Q: How does a binder grip a site that combines an exposed strand edge, flanked by arginines, with oily side chains on the neighbouring loop and helices? The target is an Asp23/Gls24 family envelope stress response protein from a Candidatus Acetothermia bacterium.

Target sequence: MAEARVEVQLPFGRLVLRPEVLAAIVGKTVDQIEGVKLWHPKGFMGVLGGESGVELDFPEPGVISVNVKIAVMYGYPVHEVAQGVQQAVREALEGFAGVRAKEVNVYVQEVFLPELELEGGEDAAE

Starting minibinder: SESLILETEAEDINGNEYYMFLFQKGDKYYLSPTKNESDPDSGEIVSYMDKFQEYFKKKFEKFFGVDVEILN

Folding the sequences together gives this model.
């Protein structure tokens, strides 16, 4: 069984990336994408370390599989957004941790409404 | 306020272990050798901590476009 951590080899030693670190990288990657946020169980986000939206699996050494639950903002094309999330998560894990991403599965758990935008070049065009 | 985002480990070529804690406060990130901002008593003679911290800071900043401040 593959161990649940990733090691980055450096000239002066090694950096150990545990699943919690990798999940945080995934979550941050998702939160930077416009129209998307990492999905969290309602009412319990602050109760525990929120691993609720990211699930990791280590099928073999140096290989990772990821399940990511996201929420998509109303008005964004869900399928295109999900594909973008998949690619961005893969790139972050492979680039940051040096692992090979066997699977990056993205699950759209909900659609949410836009927050009120206080800007936007409002024109008094009437 | 301040949230612990992750904690990670490192091991130098001599087998010494180090810990790094990444905190987020608003839009700013801080990388600390401890959960508290206290001076270690060990001195700096054989420490690779600075190298691990700088590596992690640069990597995180590169991939997320944020600024990470290293704390002592």
């Amino acid at each position: 069984m593959a161990e649940a951590r990733v090691e980055v080899q450096l000239p002066f030693g090694r950096l150990v990336l545990r699943p919690e670190v990798l999940a945080a990288i995934v979550g941050k990657t998702v939160d930077q994408i416009e129209g998307v946020k990492l999905w969290h169980p309602k009412g319990f986000m602050g109760v525990l370390g929120g691993e609720s939206g990211v699930e990791l699996d280590f099928p073999e050494p140096g290989v990772i599989s990821v399940n990511v639950k996201i929420a998509v903002m109303y008005g964004y094309p869900v399928h295109e957004v999900a594909q973008g999330v998949q690619q961005a998560v893969r790139e972050a894990l492979e680039g940051f941790a040096g692992v090979r991403a066997k699977e990056v599965n993205v699950y759209v758990q909900e659609v949410f409404l836009p927050e009120l935008e206080l800007e936007g070049g409002e024109d008094a065009a009437e | 306020s301040e949230s612990l985002i992750l904690e990670t480990e490192a091991e130098d070529i001599n087998g010494n272990e180090y810990y790094m804690f990444l905190f987020q406060k608003g839009d700013k990130y801080y990388l600390s050798p401890t959960k508290n901002e206290s001076d270690p008593d060990s001195g700096e003679i054989v420490s690779y901590m600075d190298k691990f911290q700088e590596y992690f800071k640069k990597k995180f900043e590169k991939f997320f476009g944020v600024d990470v401040e290293i704390l002592n």

A: It has to combine backbone hydrogen bonds with nonpolar packing. This binder's first strand pairs with target F12, R14 and V16, while its helix runs from target F12 across to F96 and I25. All structures and outcomes here are computer predictions, with nothing measured in a lab. Residues belong to the binder unless labelled as the target's.

Q: The first round is F63V, in the helix, where phenylalanine rests against target A92, G95 and F96. What happens?

A: Computed binding goes up, making this the current lead. Valine reaches the same residues, so a compact side chain may fit this surface more comfortably.

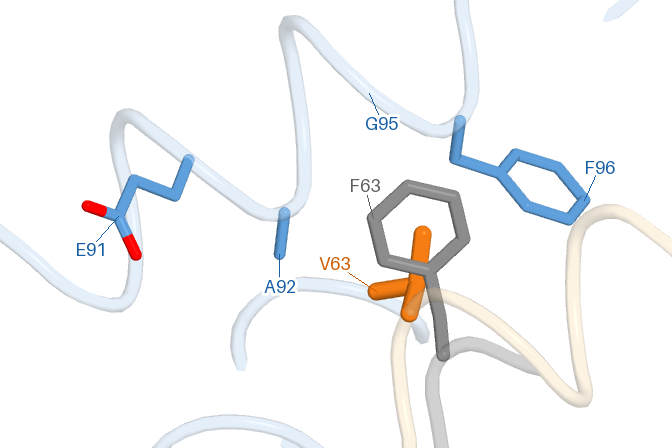
F63V beside target E91, A92, G95 and F96, with the old side chain gray, the new one orange and the target blue. The close-ups each come from a single predicted structure, whose polar contacts are dashed; the text counts only contacts that most of the models share.

Q: What about F52Y? This helix ring lies against target L10, F12 and G13.

A: A predicted loss, so F52 stays. Tyrosine touches target L10, F12 and R14 and hydrogen-bonds to the backbone of the latter two. Those bonds may not repay the cost of stripping water from its hydroxyl.

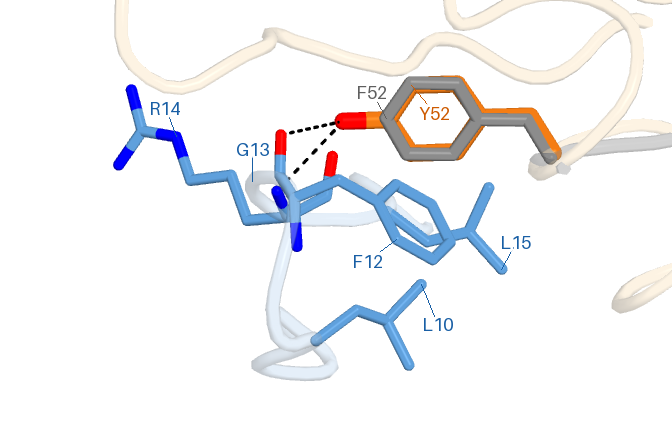
F52Y with target L10, F12, G13, R14 and L15.

Q: Loop residue I13 touches target F12 and pairs with its backbone. How does I13V fare?

A: Computed binding holds level, and I13 is retained. Valine preserves both interactions, suggesting that the extra carbon adds little.

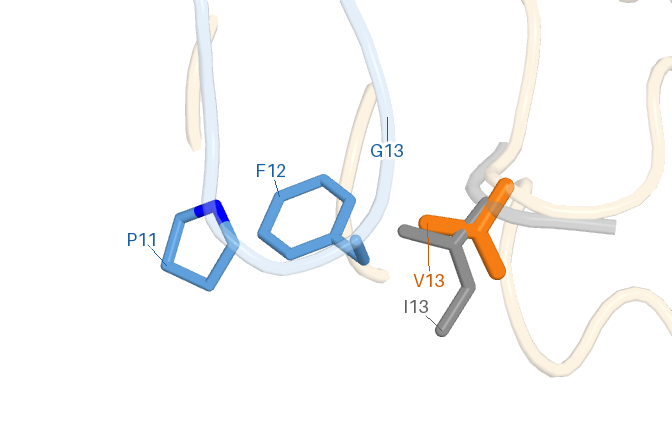
I13V near target P11, F12 and G13.

Q: And D50N, at a helix position with no lasting target contact?

A: It brings a predicted gain and joins the current lead. Asparagine makes no stable contact either, and V63 loses its hold on target G95. A negative charge is gone, but the contacts don't explain the result.

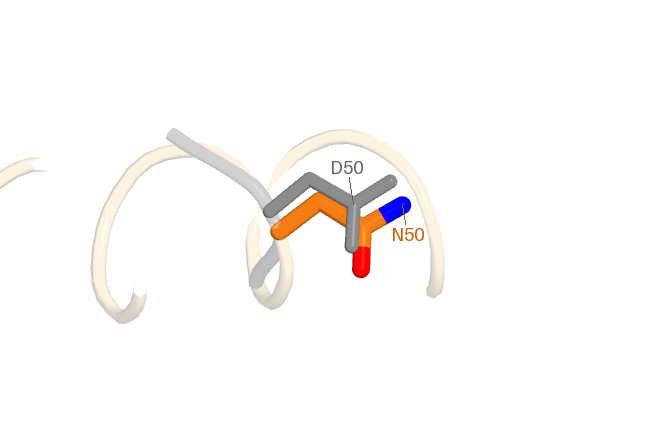
D50N, with no target residue close enough to show.

Q: Next is E9D+K51Y. Strand residue E9 pairs with the backbone of target V16 and forms a salt bridge with target R18; helix residue K51 leans on target F12.

A: Computed binding goes down sharply, and neither replacement is kept. Tyrosine still meets target F12, but aspartate loses both interactions and only grazes target R14. The shorter acid may upset strand pairing, though the two effects aren't separated.

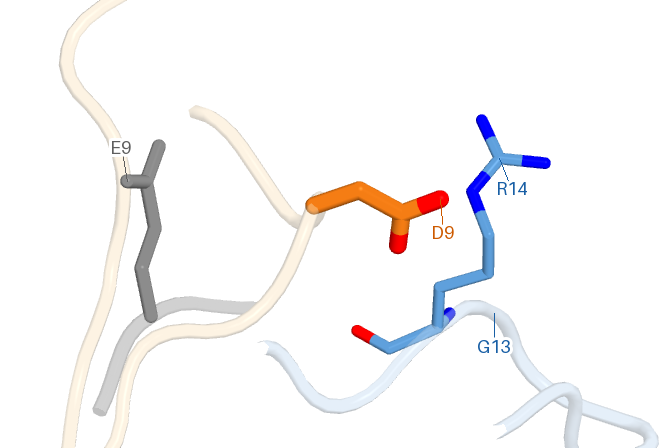
E9D near target G13 and R14, with the old binder laid onto the new pose.

Q: What does V66P do, in a loop where valine just brushes target Q32?

A: The result is a predicted loss, so valine remains. Proline has no persistent target contact, and its rigid ring may distort the loop following the helix.

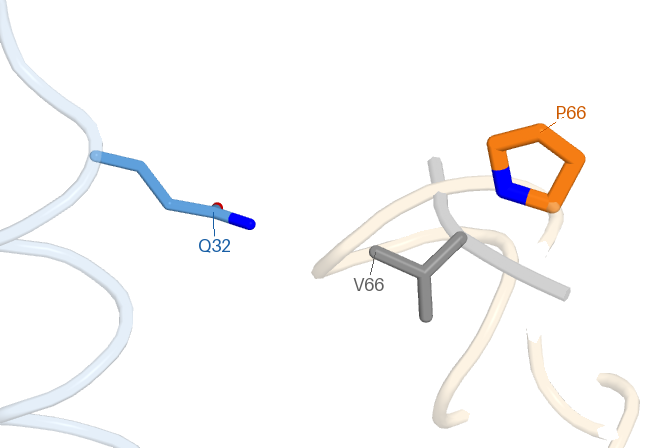
V66P beside target Q32.

Q: Strand residue E7 only skims target V21. What comes of E7M?

A: No real change is predicted, and the current lead stands. Methionine is equally peripheral. Elsewhere V63 regains target G95 and F64 reaches target A92, without evident benefit.

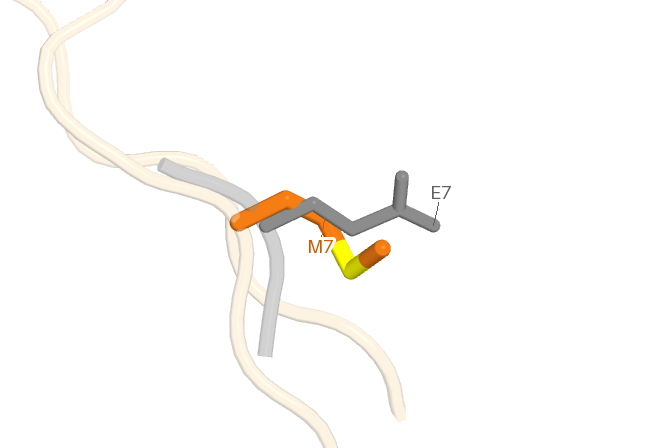
E7M, with no target residue within drawing range.

Q: Now E11W+Y55V+F64N. E11 holds target R14 through backbone pairing, packing and a salt bridge. In the helix, Y55 covers target V8, L10 and L15, while F64 sits against target I25, K28, T29 and Q32, its backbone hydrogen-bonding to that glutamine.

A: The predicted loss is large, and the set is dropped. No reliable bound arrangement emerges, so new contacts can't be read. Removing a salt bridge and aromatic packing together could explain it, but no single replacement can be blamed.

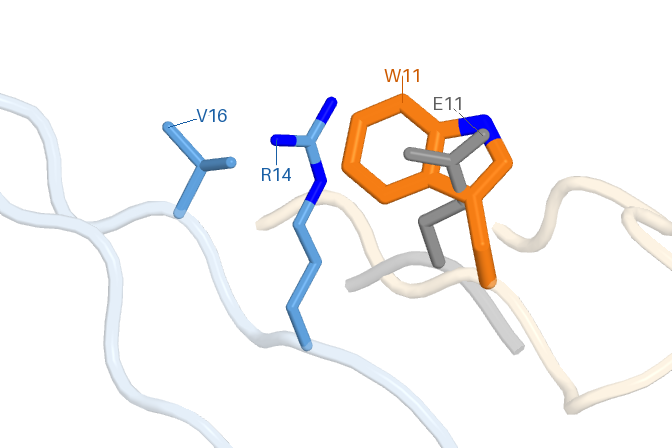
E11W with target R14 and V16.

Q: How about E7F+Y48L? E7 lies at the fringe of target V21, and helix residue Y48 presses on target F12.

A: Computed binding stays about where it is, and neither is adopted. F7 hardly reaches target V21, while leucine maintains the contact with target F12, which apparently needs no aromatic partner here.

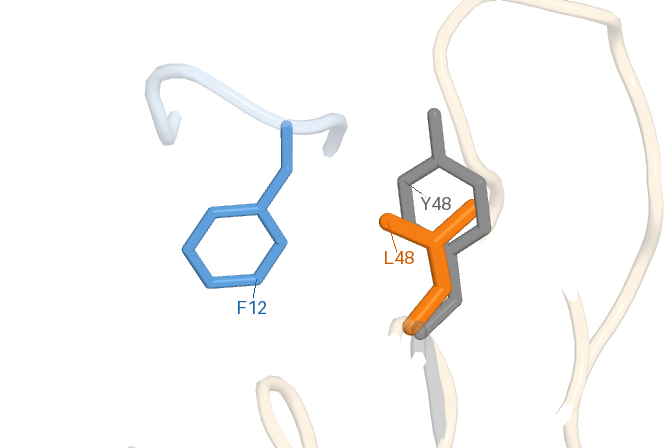
Y48L against target F12.

Q: Then L6M+T8V+F56L. On the strand, L6 touches target V21 and A24, and T8 hydrogen-bonds to the backbone of target V16. Helix residue F56 meets target L15 and F96.

A: Together they give a predicted gain and enter the current lead. M6 adds target F96, V8 lightly contacts target L15, V16, L17 and V21, and L56 keeps only target F96. Packing also appears between E9 and target R18, F52 and target L15, and V63 and target G95. The nonpolar surfaces may mesh better, but the credit belongs to the group.

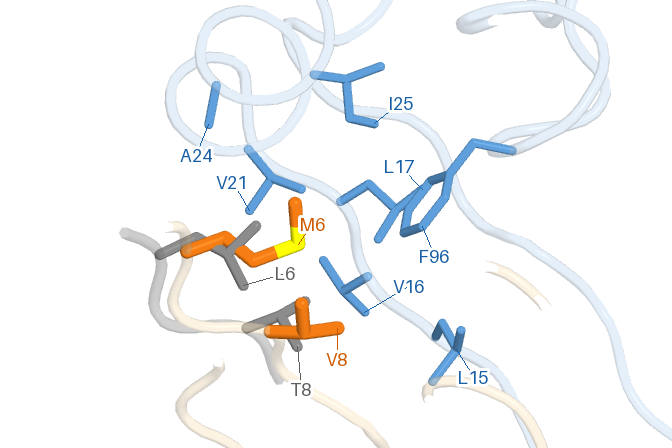
L6M+T8V among target L15, V16, L17, V21, A24, I25 and F96.

Q: What follows from V8D+I13K, changing that lightly touching valine and the isoleucine paired with target F12?

A: Essentially a tie in computed binding, so both are left out. D8 grazes target L17 and V21; K13 touches target F12 without the backbone bond. L56 shifts from target F96 to L15, M6 loses target A24, and F52 loses target L15. The interface seems able to absorb this rearrangement.

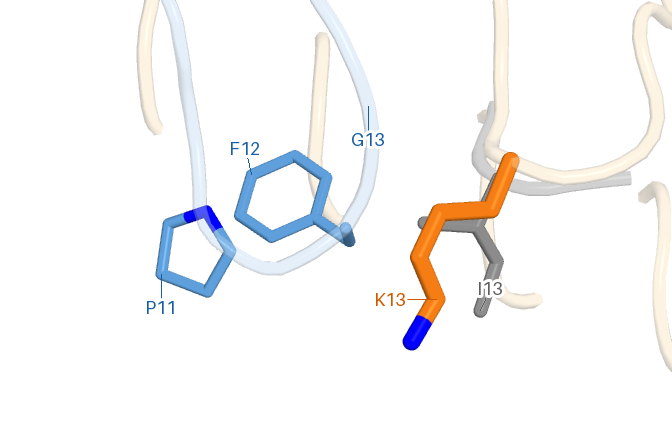
I13K near target P11, F12 and G13.

Q: V63 currently contacts target A92, G95 and F96. What about V63A?

A: The prediction hardly moves, and V63 stays. Alanine merely brushes target F96, and M6 loses target A24. Since valine outdoes phenylalanine, avoiding bulk here may matter more than making contact.

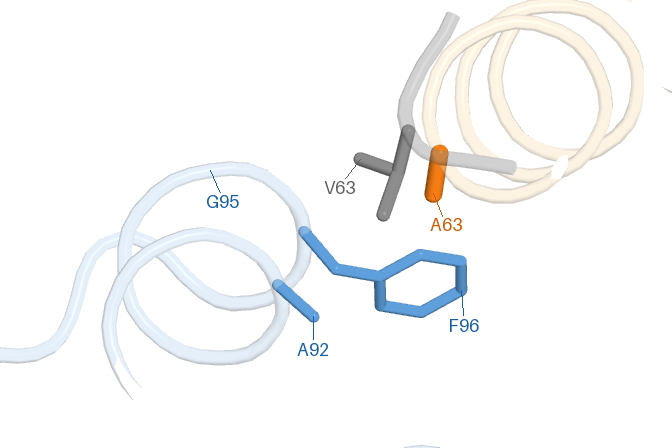
V63A with target A92, G95 and F96.

Q: Consider E9M+K51I+Y55M. E9 engages target V16 and R18, K51 touches target F12, and Y55 spans target V8, L10 and L15.

A: Computed binding goes down, leaving the current lead unchanged. M9 keeps the backbone bond and rests on target V16, but the salt bridge is gone. I51 still meets target F12, and M55 touches target L10 and P11. F52 loses target L15, while K59 bonds to the backbone of target F96. The missing charge pair is a plausible cause, though it isn't isolated.

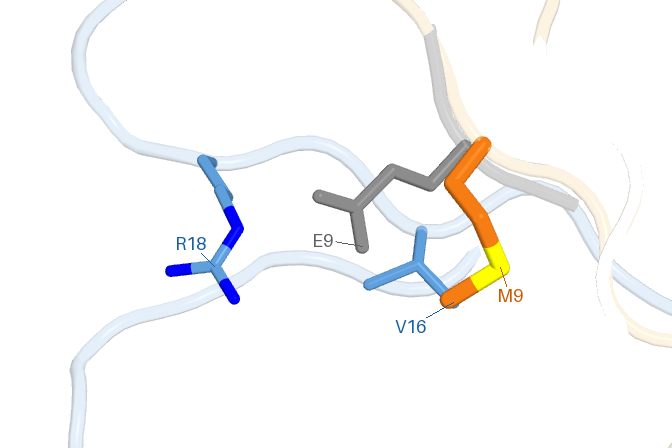
E9M beside target V16 and R18.

Q: And E7M+Y55V, with E7 skimming target V21 and Y55 on that same nonpolar patch?

A: This round yields a predicted gain, and both carry forward. M7 remains marginal, and V55 touches only target L10. F52 loses target L15, but K59 now lies against it and hydrogen-bonds to the backbone of target F96. E7M alone is neutral in an earlier lead, so valine is the likelier contributor, perhaps by making room for K59.

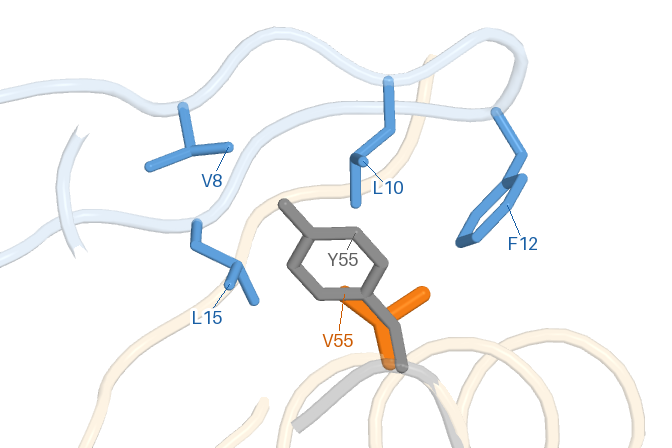
Y55V with target V8, L10, F12 and L15.

Q: What does F52V do, replacing the ring on target L10, F12 and G13?

A: Computed binding falls, so phenylalanine is kept. Valine reaches only target F12, and A10 loses target L15. With tyrosine also a predicted loss, this spot seems to suit a large, wholly nonpolar side chain.

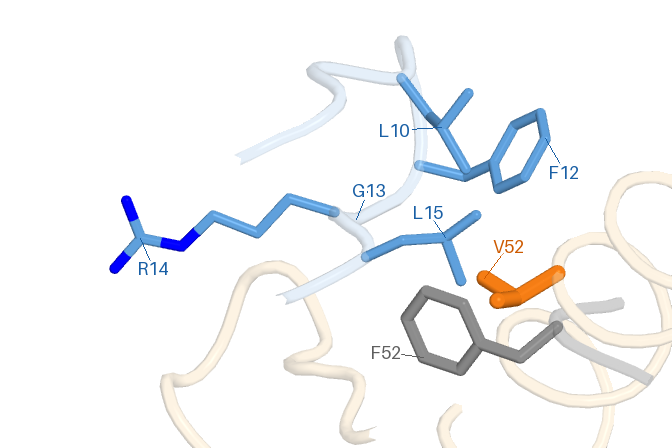
F52V with target L10, F12, G13, R14 and L15.

Q: How does E2L+D41E fare? Neither loop residue has a stable target contact.

A: There is no appreciable predicted change, and neither is taken up. The new residues also stay off the target, which probably explains it.

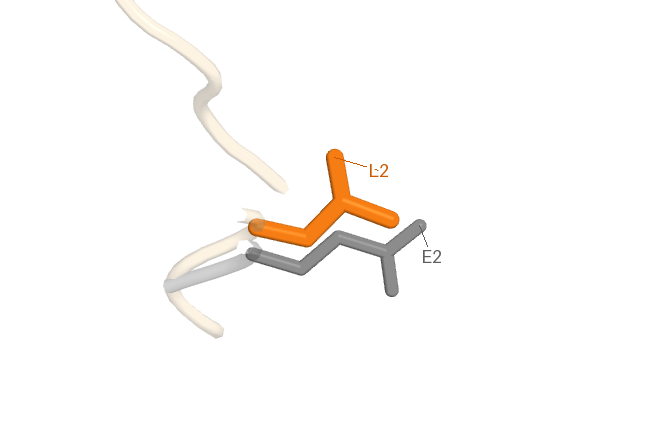
E2L, with no target residue near enough to draw.

Q: Which design comes out best overall?

A: The one carrying L6M+E7M+T8V+D50N+Y55V+F56L+F63V. It shows a large predicted gain over the start, with a confidently modelled interface.

Its sequence: SESLIMMVEAEDINGNEYYMFLFQKGDKYYLSPTKNESDPDSGEIVSYMNKFQEVLKKKFEKVFGVDVEILN

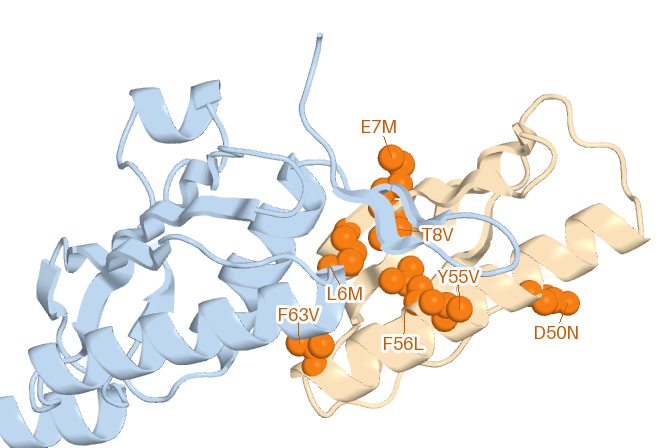
The final complex, with the target pale blue, the binder pale orange and side chains that differ from the start as orange spheres.

Q: So what does this target want from a binder?

A: The predictions favor backbone pairing along target F12, R14 and V16, with glutamates at binder positions 9 and 11 facing target R18 and R14. They favor phenylalanine at 52 against the loop around target F12. The best design also keeps F64 against target I25 and K28, sets L56, K59 and F60 around target F96, and places nonpolar M6 and V8 on target V21, though none of these is tested alone.

Elsewhere, compact nonpolar residues are favored at 63 and probably 55, while 7, 13 and 48 tolerate the alternatives tried. Asparagine is preferred to aspartate at 50, for unclear reasons. The predictions argue against a hydroxyl or a small side chain at 52, proline at 66, and combinations that give up E9, or E11 and F64.